# Binder replacements against lipopolysaccharide core heptose(I) kinase

The target is lipopolysaccharide core heptose(I) kinase from Enterobacterales.

Target sequence: MVELKEPFATLWRGKDPFEEVKILQGEVFRELETRRTLRFEMAGKSYFLKWHRGTTLKEIIKNLLSLRMPVLGADREWNAIHRLRDVGVDTMYGVAFGEKGINPLTRTSFIITEDLTPTISLEDYCADWATNPPDVRVKRMLIKRVATMVRDMHAAGINHRDCYICHFLLHLPFSGKEEELKISVIDLHRAQLRTRVPRRWRDKDLIGLYFSSMNIGLTQRDIWRFMKYILSPRLKTLSSRNKGCCRKQKQKPQKSGKERLENRCNFRREI

Starting minibinder sequence: SLVEDFRKRKKELEEKNGPEYTDENADDFIELLESFFKRMVEAEENGMSDEEFSEAFSAFMDFFKELAD

This is the structural model for those sequences.
Amino acid sequence: MVELKEPFATLWRGKDPFEEVKILQGEVFRELETRRTLRFEMAGKSYFLKWHRGTTLKEIIKNLLSLRMPVLGADREWNAIHRLRDVGVDTMYGVAFGEKGINPLTRTSFIITEDLTPTISLEDYCADWATNPPDVRVKRMLIKRVATMVRDMHAAGINHRDCYICHFLLHLPFSGKEEELKISVIDLHRAQLRTRVPRRWRDKDLIGLYFSSMNIGLTQRDIWRFMKYILSPRLKTLSSRNKGCCRKQKQKPQKSGKERLENRCNFRREI
Amino acid sequence: SLVEDFRKRKKELEEKNGPEYTDENADDFIELLESFFKRMVEAEENGMSDEEFSEAFSAFMDFFKELAD
Repeated sequence: MVELKEPFATLWRGKDPFEEVKILQGEVFRELETRRTLRFEMAGKSYFLKWHRGTTLKEIIKNLLSLRMPVLGADREWNAIHRLRDVGVDTMYGVAFGEKGINPLTRTSFIITEDLTPTISLEDYCADWATNPPDVRVKRMLIKRVATMVRDMHAAGINHRDCYICHFLLHLPFSGKEEELKISVIDLHRAQLRTRVPRRWRDKDLIGLYFSSMNIGLTQRDIWRFMKYILSPRLKTLSSRNKGCCRKQKQKPQKSGKERLENRCNFRREI
Repeated sequence: SLVEDFRKRKKELEEKNGPEYTDENADDFIELLESFFKRMVEAEENGMSDEEFSEAFSAFMDFFKELAD
């Protein structure tokens, strides 16, 4: 199966896309027997290629002995990108996809996405906030946008599995004005697509965001504000008999009280 | 208090269902989490002190992390 958008639909007309991806040249980020990731230029624009070959017989045997299924293709990321865009969550732009073969040892697949540039990850953008706090309006704007994106992703039946602040790219320029604000969620290669995200898997994504943001100086009230954006609409059904009055929110001093856990955060270029 | 009531109800569920989270008892513990969240939102809107908030928030996050594992 092959899906091509411009410029690839025109440039590869009458050609085999699986052969064309083999000859692409550019900056290599990963080169393994079964996977290749590179950044290349085509028709004046920058793109990322992720190429998958099924797996080696040795790797299949190792995963079966461990009762695990091997990762077999690019289709998971391709489908997740399109579902997110269908519901209005900004993410990567998928411009080419292909998969062929039924033999798991030789099955190949690829995905090409536009290089999202200029951008900065929220991990890098927020890196000095603990010692150089931002304007509180900017901080709250970003909290609300990320919370809304994650809530909408989960409502679309997608749990990310690598939901860390390094996988949210802030588009530049950004001077702190809401009309400039655009954030794209990336690194969807482990995303699971479902009819409905179970609450446990939703909560795993939220914990990933919490731990990846522990060191940027968010207060307990900042984190609680994030949790309220995500959880409030989904937690109201059982309390309808006990709903008291909705009261005006009162401003209160905020404190930070974070616990540290070891956490690995993947940069955009590391898949 | 809010936290004491939560801890009492959590202990009652653990005595009823056992200490392990299973597929069979997960809904009961998730409902407890949701009840605690709603009560905390209401208490915050009705003027929690910073000390009361910090204690309740820590208890909520600890339980939330337990259920996410």

All structures and outcomes here are computed predictions, untested by experiment.

## Glu31 to Asp

The starting design is the first incumbent, the design to beat. Its Glu31, in helix 2, has no steady target contact. What does replacing it with Asp do?

Prediction: The candidate scores far below the incumbent, which stays. It cannot be placed reliably on the target, and the contacts do not explain why.

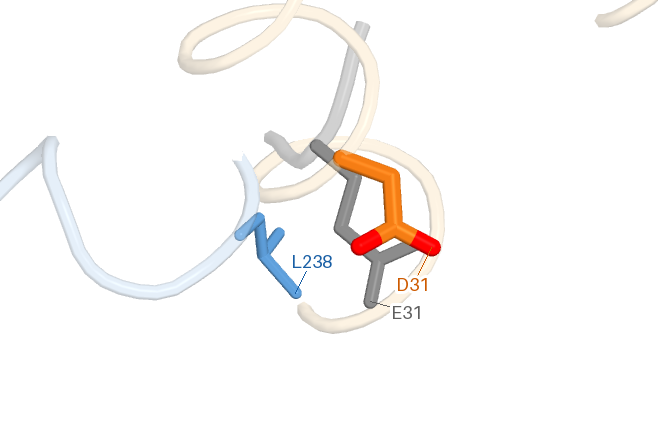
Glu31 to Asp near target Leu238, with the old side chain gray, the new one orange and target residues blue. Each close-up shows one of several predicted models, with close polar atoms joined by dashes; the description keeps to bonds found in a majority of the models.

## Phe57 to Lys

Binder Phe57, in helix 3, rests against target Gln220, Ile223 and Trp224. How does Lys fare here?

Prediction: The replacement is predicted to weaken binding greatly and is dropped. No dependable pose emerges, probably because a flexible, charged side chain cannot stand in for a ring on this largely nonpolar patch.

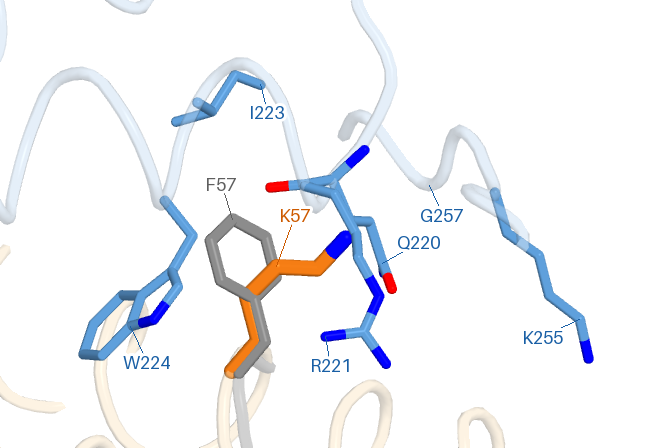
Phe57 to Lys, with target Gln220, Arg221, Ile223 and Trp224 among the residues shown.

## Ala26 to Tyr

Binder Ala26, in helix 2, makes no lasting contact with the target. What happens when it becomes Tyr?

Prediction: This candidate scores above the incumbent and takes its place. The binder shifts, Tyr26 lies against target Arg200, and binder Phe60 gains contact with target Met227. The ring probably reaches a surface that Ala is too short to touch.

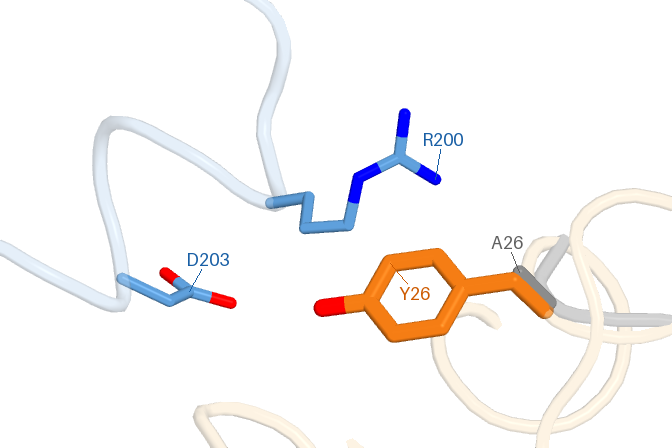
Ala26 to Tyr beside target Arg200 and Asp203.

## Phe53 to Leu

In helix 3, binder Phe53 contacts target Gln220, Arg221 and Trp224. How does Leu compare?

Prediction: The predicted effect is strongly negative, so Phe53 stays. The candidate has no reliable placement. Leu is hydrophobic but smaller and branched, which suggests that this site depends on shape as well as nonpolar character.

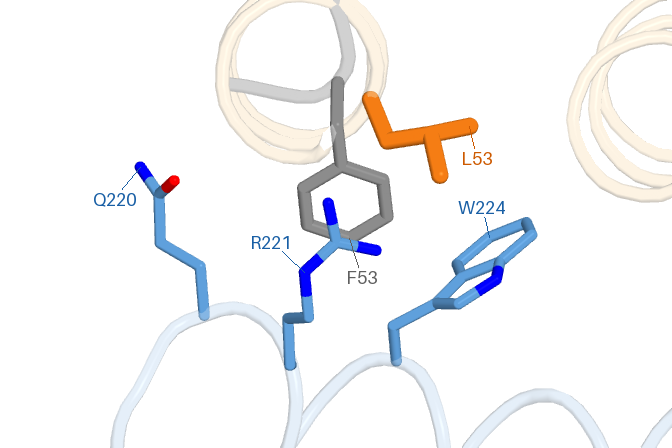
Phe53 to Leu beside target Gln220, Arg221 and Trp224.

## Phe53 to Trp

What if the same binder Phe53, lying against target Gln220, Arg221 and Trp224, becomes Trp?

Prediction: Trp is predicted to destabilize the complex severely and is not kept. It touches the same residues, but the binder moves: its Val41 leaves target Lys228, and its Ser54 loses a hydrogen bond to target Gln220. The larger ring may push neighboring contacts apart. Together with Leu, this points to a site sized for Phe.

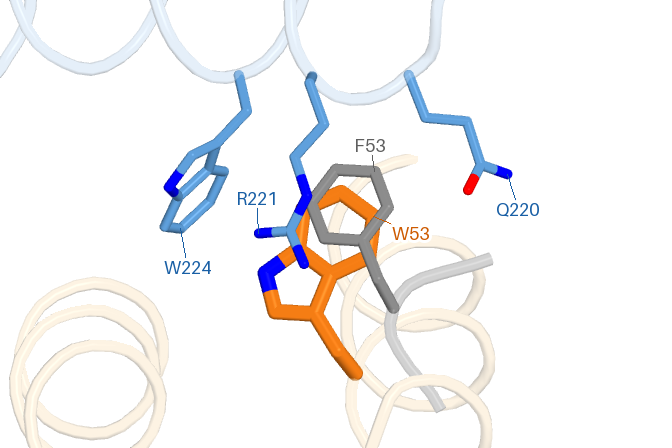
Phe53 to Trp with target Gln220, Arg221 and Trp224.

## Met40 to His and Glu66 to Asp

Binder Met40, in helix 2, leans on target Trp224, while binder Glu66, in helix 3, has no steady target partner. What follows when they become His and Asp, respectively?

Prediction: The pair scores far below the incumbent, and neither is retained. The pose is uncertain. Polar His may suit the target's indole ring less well than Met, but this candidate cannot separate the two replacements.

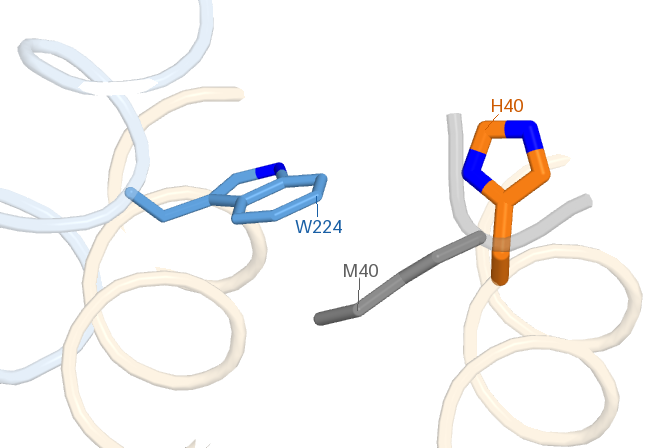
Met40 to His next to target Trp224.

## Ala68 to Glu

Binder Ala68, ending helix 3, nestles against target Asp203 and Ile207 and has a backbone hydrogen bond with target Lys204. What is the effect of Glu?

Prediction: Glu is predicted to weaken binding sharply, and Ala68 remains. No convincing pose is found. A longer, acidic side chain may crowd the site and repel target Asp203.

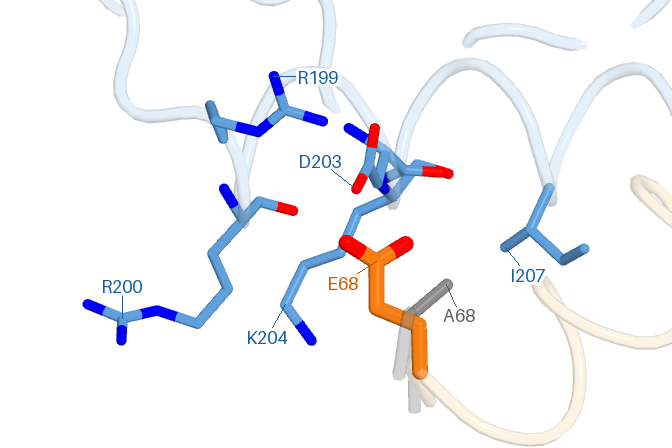
Ala68 to Glu among target Arg199, Arg200, Asp203, Lys204 and Ile207.

## Asp69 to Gln

Asp69, the binder's last residue, lies beyond helix 3 and only grazes target Lys204. How does a candidate with Gln rank?

Prediction: The predicted effect is positive, and Gln69 joins the incumbent. It forms a backbone hydrogen bond with target Lys204 as the pose shifts, while binder Val41 loses contact with target Trp224. Removing a negative charge may help the chain end settle near target Asp203.

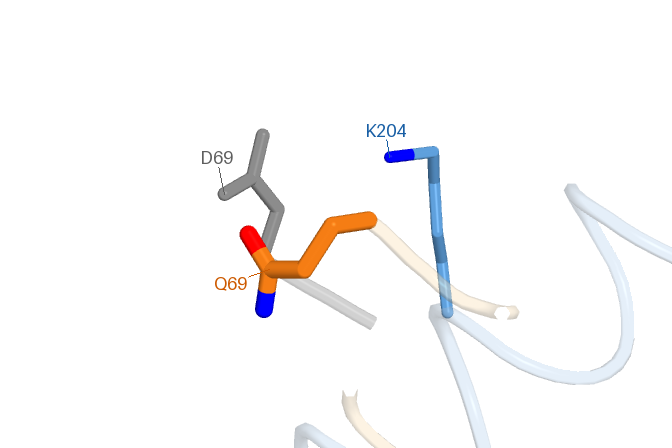
Asp69 to Gln beside target Lys204.

## Lys38 to Ala

Binder Lys38, in helix 2, just brushes target Gln249. What comes of shortening it to Ala?

Prediction: The replacement is predicted to stabilize the complex and is carried forward. Ala38 has no steady target contact, but the binder repositions. Its Tyr21 gains a backbone hydrogen bond with target Arg200, its Tyr26 meets target Asp203, and its Phe37 meets target Met227. Removing a long, positive side chain may ease the approach to this Arg- and Lys-rich surface.

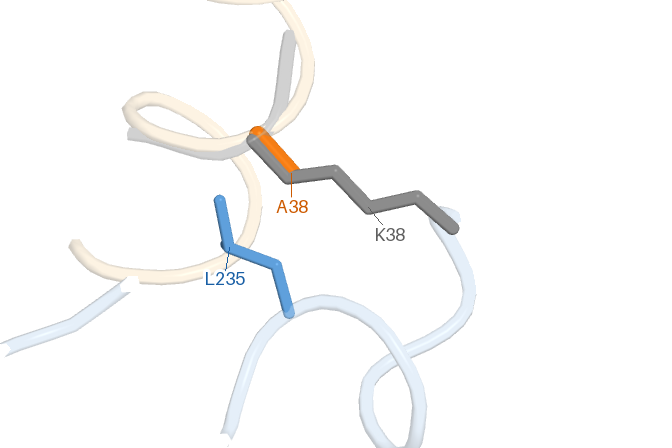
Lys38 to Ala near target Leu235.

## Phe57 to Leu

Binder Phe57 still sits against target Gln220, Ile223 and Trp224. What does Leu do in its place?

Prediction: The candidate scores far below the incumbent and is set aside. It lacks a trustworthy pose. Since uncharged Leu fares poorly as Lys does, loss of the broad aromatic face is a likely common cause.

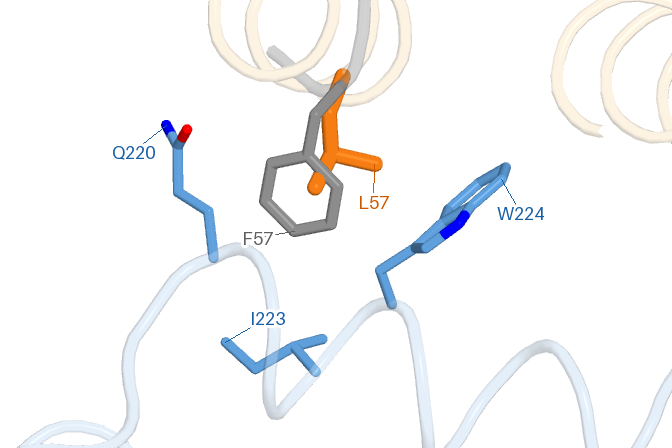
Phe57 to Leu with target Gln220, Ile223 and Trp224.

## Asp28 to Glu and Ser35 to Asp

Neither Asp28 nor Ser35, both in binder helix 2, steadily touches the target. How do Glu28 and Asp35 fare together?

Prediction: The predicted effect is roughly neutral, and the incumbent stands. Neither new residue engages the target, which may be why little changes, although the pose shifts and binder Tyr21 loses its backbone hydrogen bond with target Arg200.

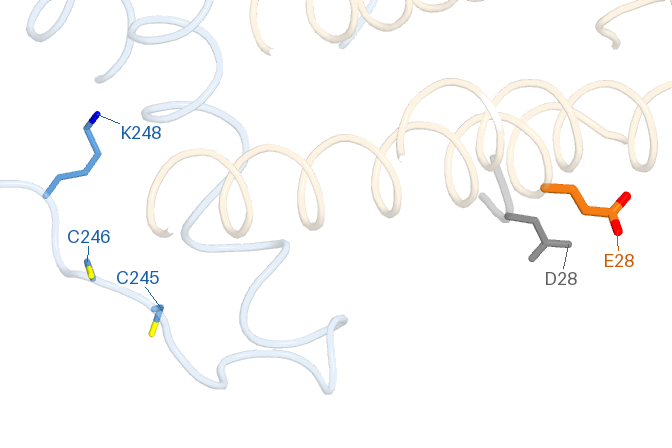
Asp28 to Glu near target Cys245, Cys246 and Lys248.

## Asn17 to Leu

Binder Asn17 lies in helix 1, without a regular target contact. What results from Leu here?

Prediction: The candidate scores about level with the incumbent, so Asn17 stays. Leu17 likewise finds no target partner, so its nonpolar surface presumably adds nothing to the interface. The binder moves, and its Tyr21 again loses the bond with target Arg200.

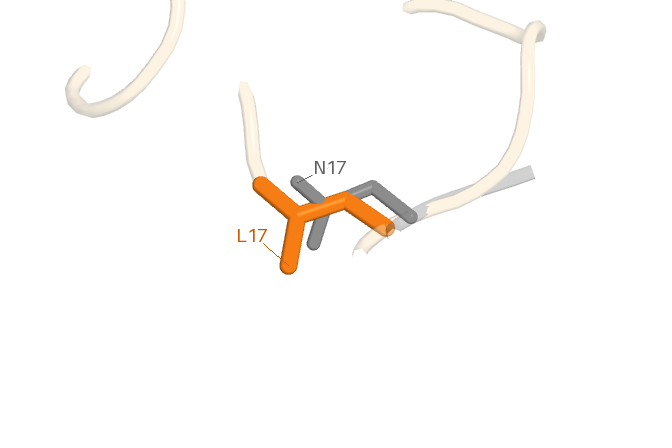
Asn17 to Leu, with no target residue close enough to be drawn.

## Met40 to Arg

Binder Met40 rests on target Trp224. What happens when it alone is replaced, by Arg?

Prediction: Arg is predicted to destabilize the complex greatly, and Met40 is kept. The binder cannot be positioned with confidence. Target Trp224 probably favors a nonpolar neighbor here, a reading that also fits the candidate carrying His40.

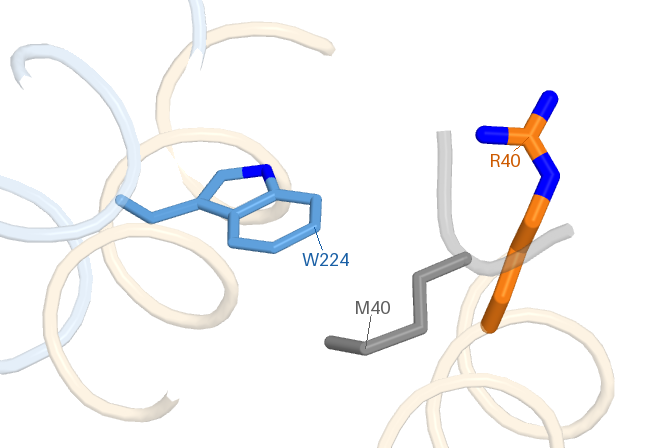
Met40 to Arg beside target Trp224.

## Arg9 to Ile

Arg9, in binder helix 1, has no persistent contact with the target. How does Ile compare?

Prediction: The predicted effect is large and negative, leaving the incumbent in place. No reliable pose emerges, and the interface contacts offer no explanation. An effect on the binder's own fold is possible but speculative.

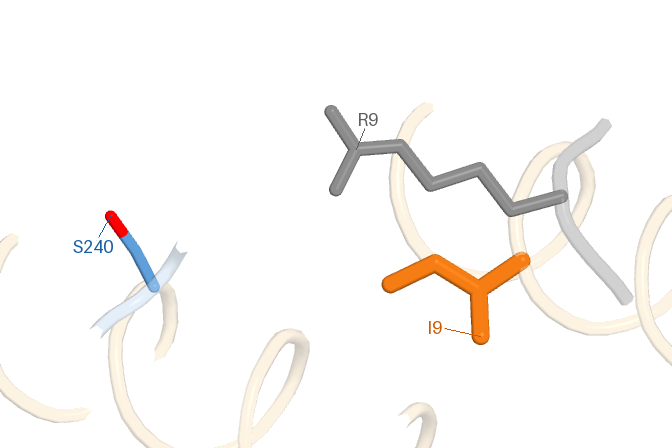
Arg9 to Ile near target Ser240.

## Phe60 to Val

Binder Phe60, in helix 3, now lies against target Met227. Where does a candidate with Val rank?

Prediction: It scores far below the incumbent and is discarded. Val60 makes no steady target contact, and in the shifted pose binder Tyr21 loses its bond with target Arg200. Val is probably too short to reach the target's Met227, and its branching may also suit the helix poorly.

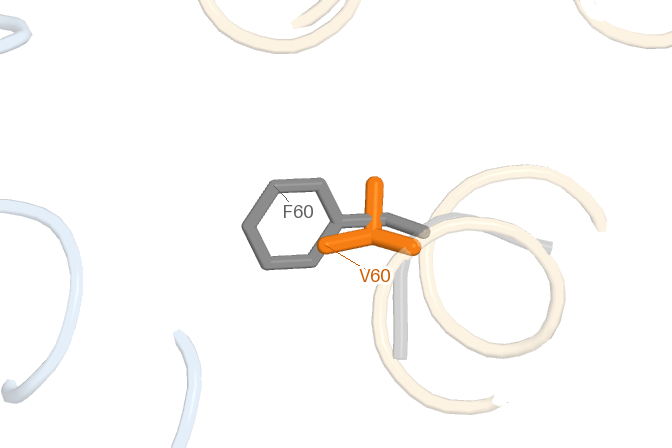
Phe60 to Val, with no target residue near enough to appear.

## Phe57 to Val

What is expected when binder Phe57, in contact with target Gln220, Ile223 and Trp224, becomes Val?

Prediction: Val is predicted to weaken binding greatly, so Phe57 remains. The pose is again unresolved. Lys, Leu and Val differ in charge and size but all lack a ring, supporting the inference that this patch favors a large, flat side chain.

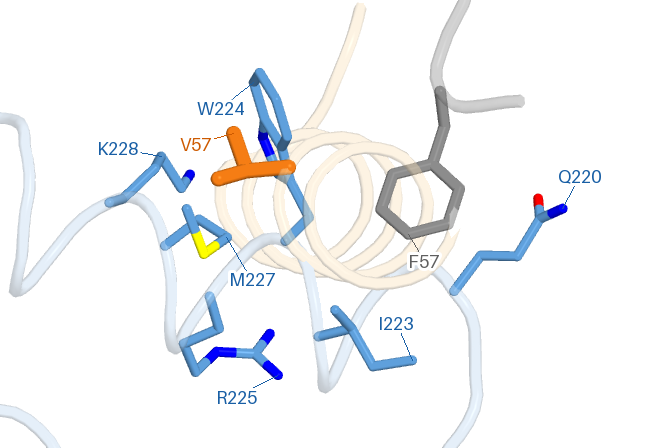
Phe57 to Val among target Gln220, Ile223, Trp224, Arg225, Met227 and Lys228.

## Ser35 to Asn

Binder Ser35, in helix 2, has no steady partner on the target. What does Asn do?

Prediction: The candidate scores about the same as the incumbent and is not adopted. Asn35 also lacks a partner. As the binder shifts, its Tyr21 loses the bond with target Arg200 and its Tyr26 leaves target Asp203. Like the candidate carrying Asp35, this suggests a position tolerant of small polar residues.

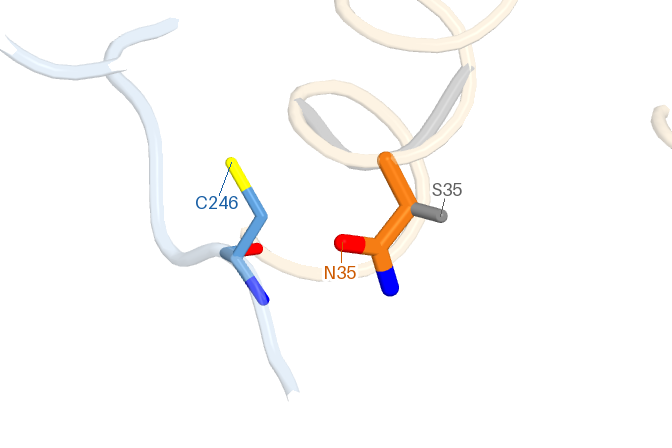
Ser35 to Asn near target Cys246.

## Glu31 to Asp and Lys65 to Ile

In the incumbent, binder Glu31 now forms a salt bridge with target Arg199. Binder Lys65, in helix 3, lies along target Ile207, Tyr210 and Phe211. How do Asp31 and Ile65 fare together?

Prediction: The pair is predicted to strengthen binding and gives the new incumbent. Asp31 keeps the salt bridge, while Ile65 touches only target Tyr210. In the shifted pose, binder Glu44 rests on target Trp224, binder Glu45 forms a salt bridge with target Lys236, and binder Ser58 hydrogen-bonds to target Gln220.

Ile may suit the nonpolar patch better than Lys, but neither replacement can be credited separately. Asp31 alone scores far below the starting design, so its effect appears to depend on the surrounding sequence and pose.

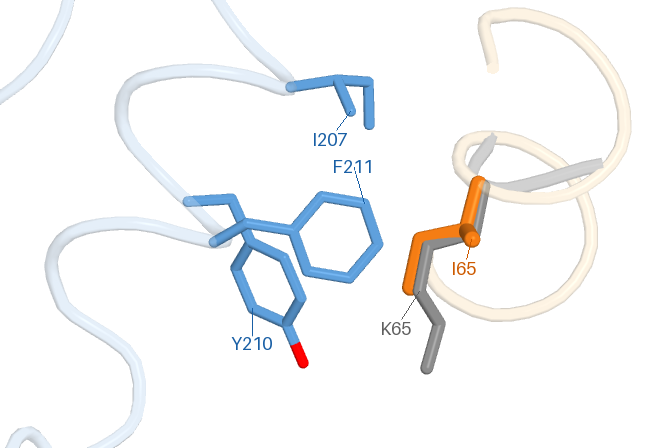
Lys65 to Ile beside target Ile207, Tyr210 and Phe211.

## Ala26 to Tyr, Glu31 to Asp, Lys38 to Ala, Lys65 to Ile and Asp69 to Gln

The best design overall carries these five replacements. It scores far above the start, and its interface is predicted with confidence.

Final sequence: SLVEDFRKRKKELEEKNGPEYTDENYDDFIDLLESFFARMVEAEENGMSDEEFSEAFSAFMDFFIELAQ

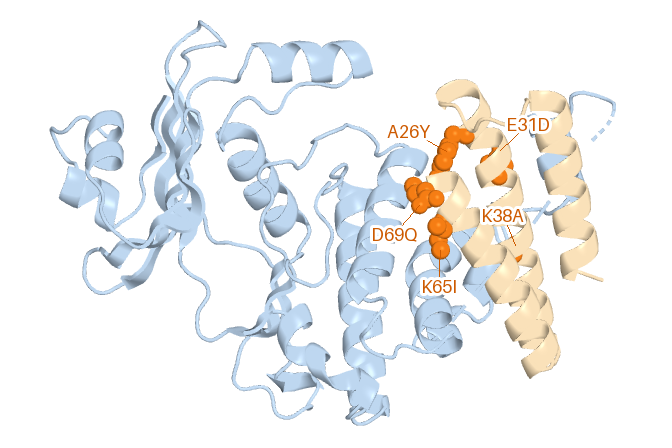
The final complex, with the target pale blue, the binder pale orange and side chains that differ from the start as orange spheres.

## What this target wants from a binder

The predictions favor a hydrophobic face on binder helices 2 and 3. Binder Phe37, Met40, Val41, Phe53 and Phe57 surround target Trp224, while binder Phe60, Met61, Phe64 and Ile65 extend the face toward target Met227, Ile207 and Tyr210. The clearest preferences are Phe at 53, 57 and 60, nonpolar Met at 40 and small Ala at 68.

Around this core, they favor acidic residues facing the target's positive charges. Binder Asp27, Asp31 and Glu34 pair with target Arg199, binder Glu44 and Asp50 with target Arg221, and binder Glu45 with target Lys236. Most of these roles are read from the modelled structure alone. Binder Tyr26 against target Arg200 is also favored, as are small Ala at binder position 38 and neutral Gln at 69.

The predictions argue against charge at binder positions 40, 57 and 68, smaller side chains at 53, 57 and 60, and a larger ring at 53. Positions 17, 28 and 35 tolerate the replacements tried, but Arg9 to Ile shows that a binder residue without target contacts is not necessarily free to change.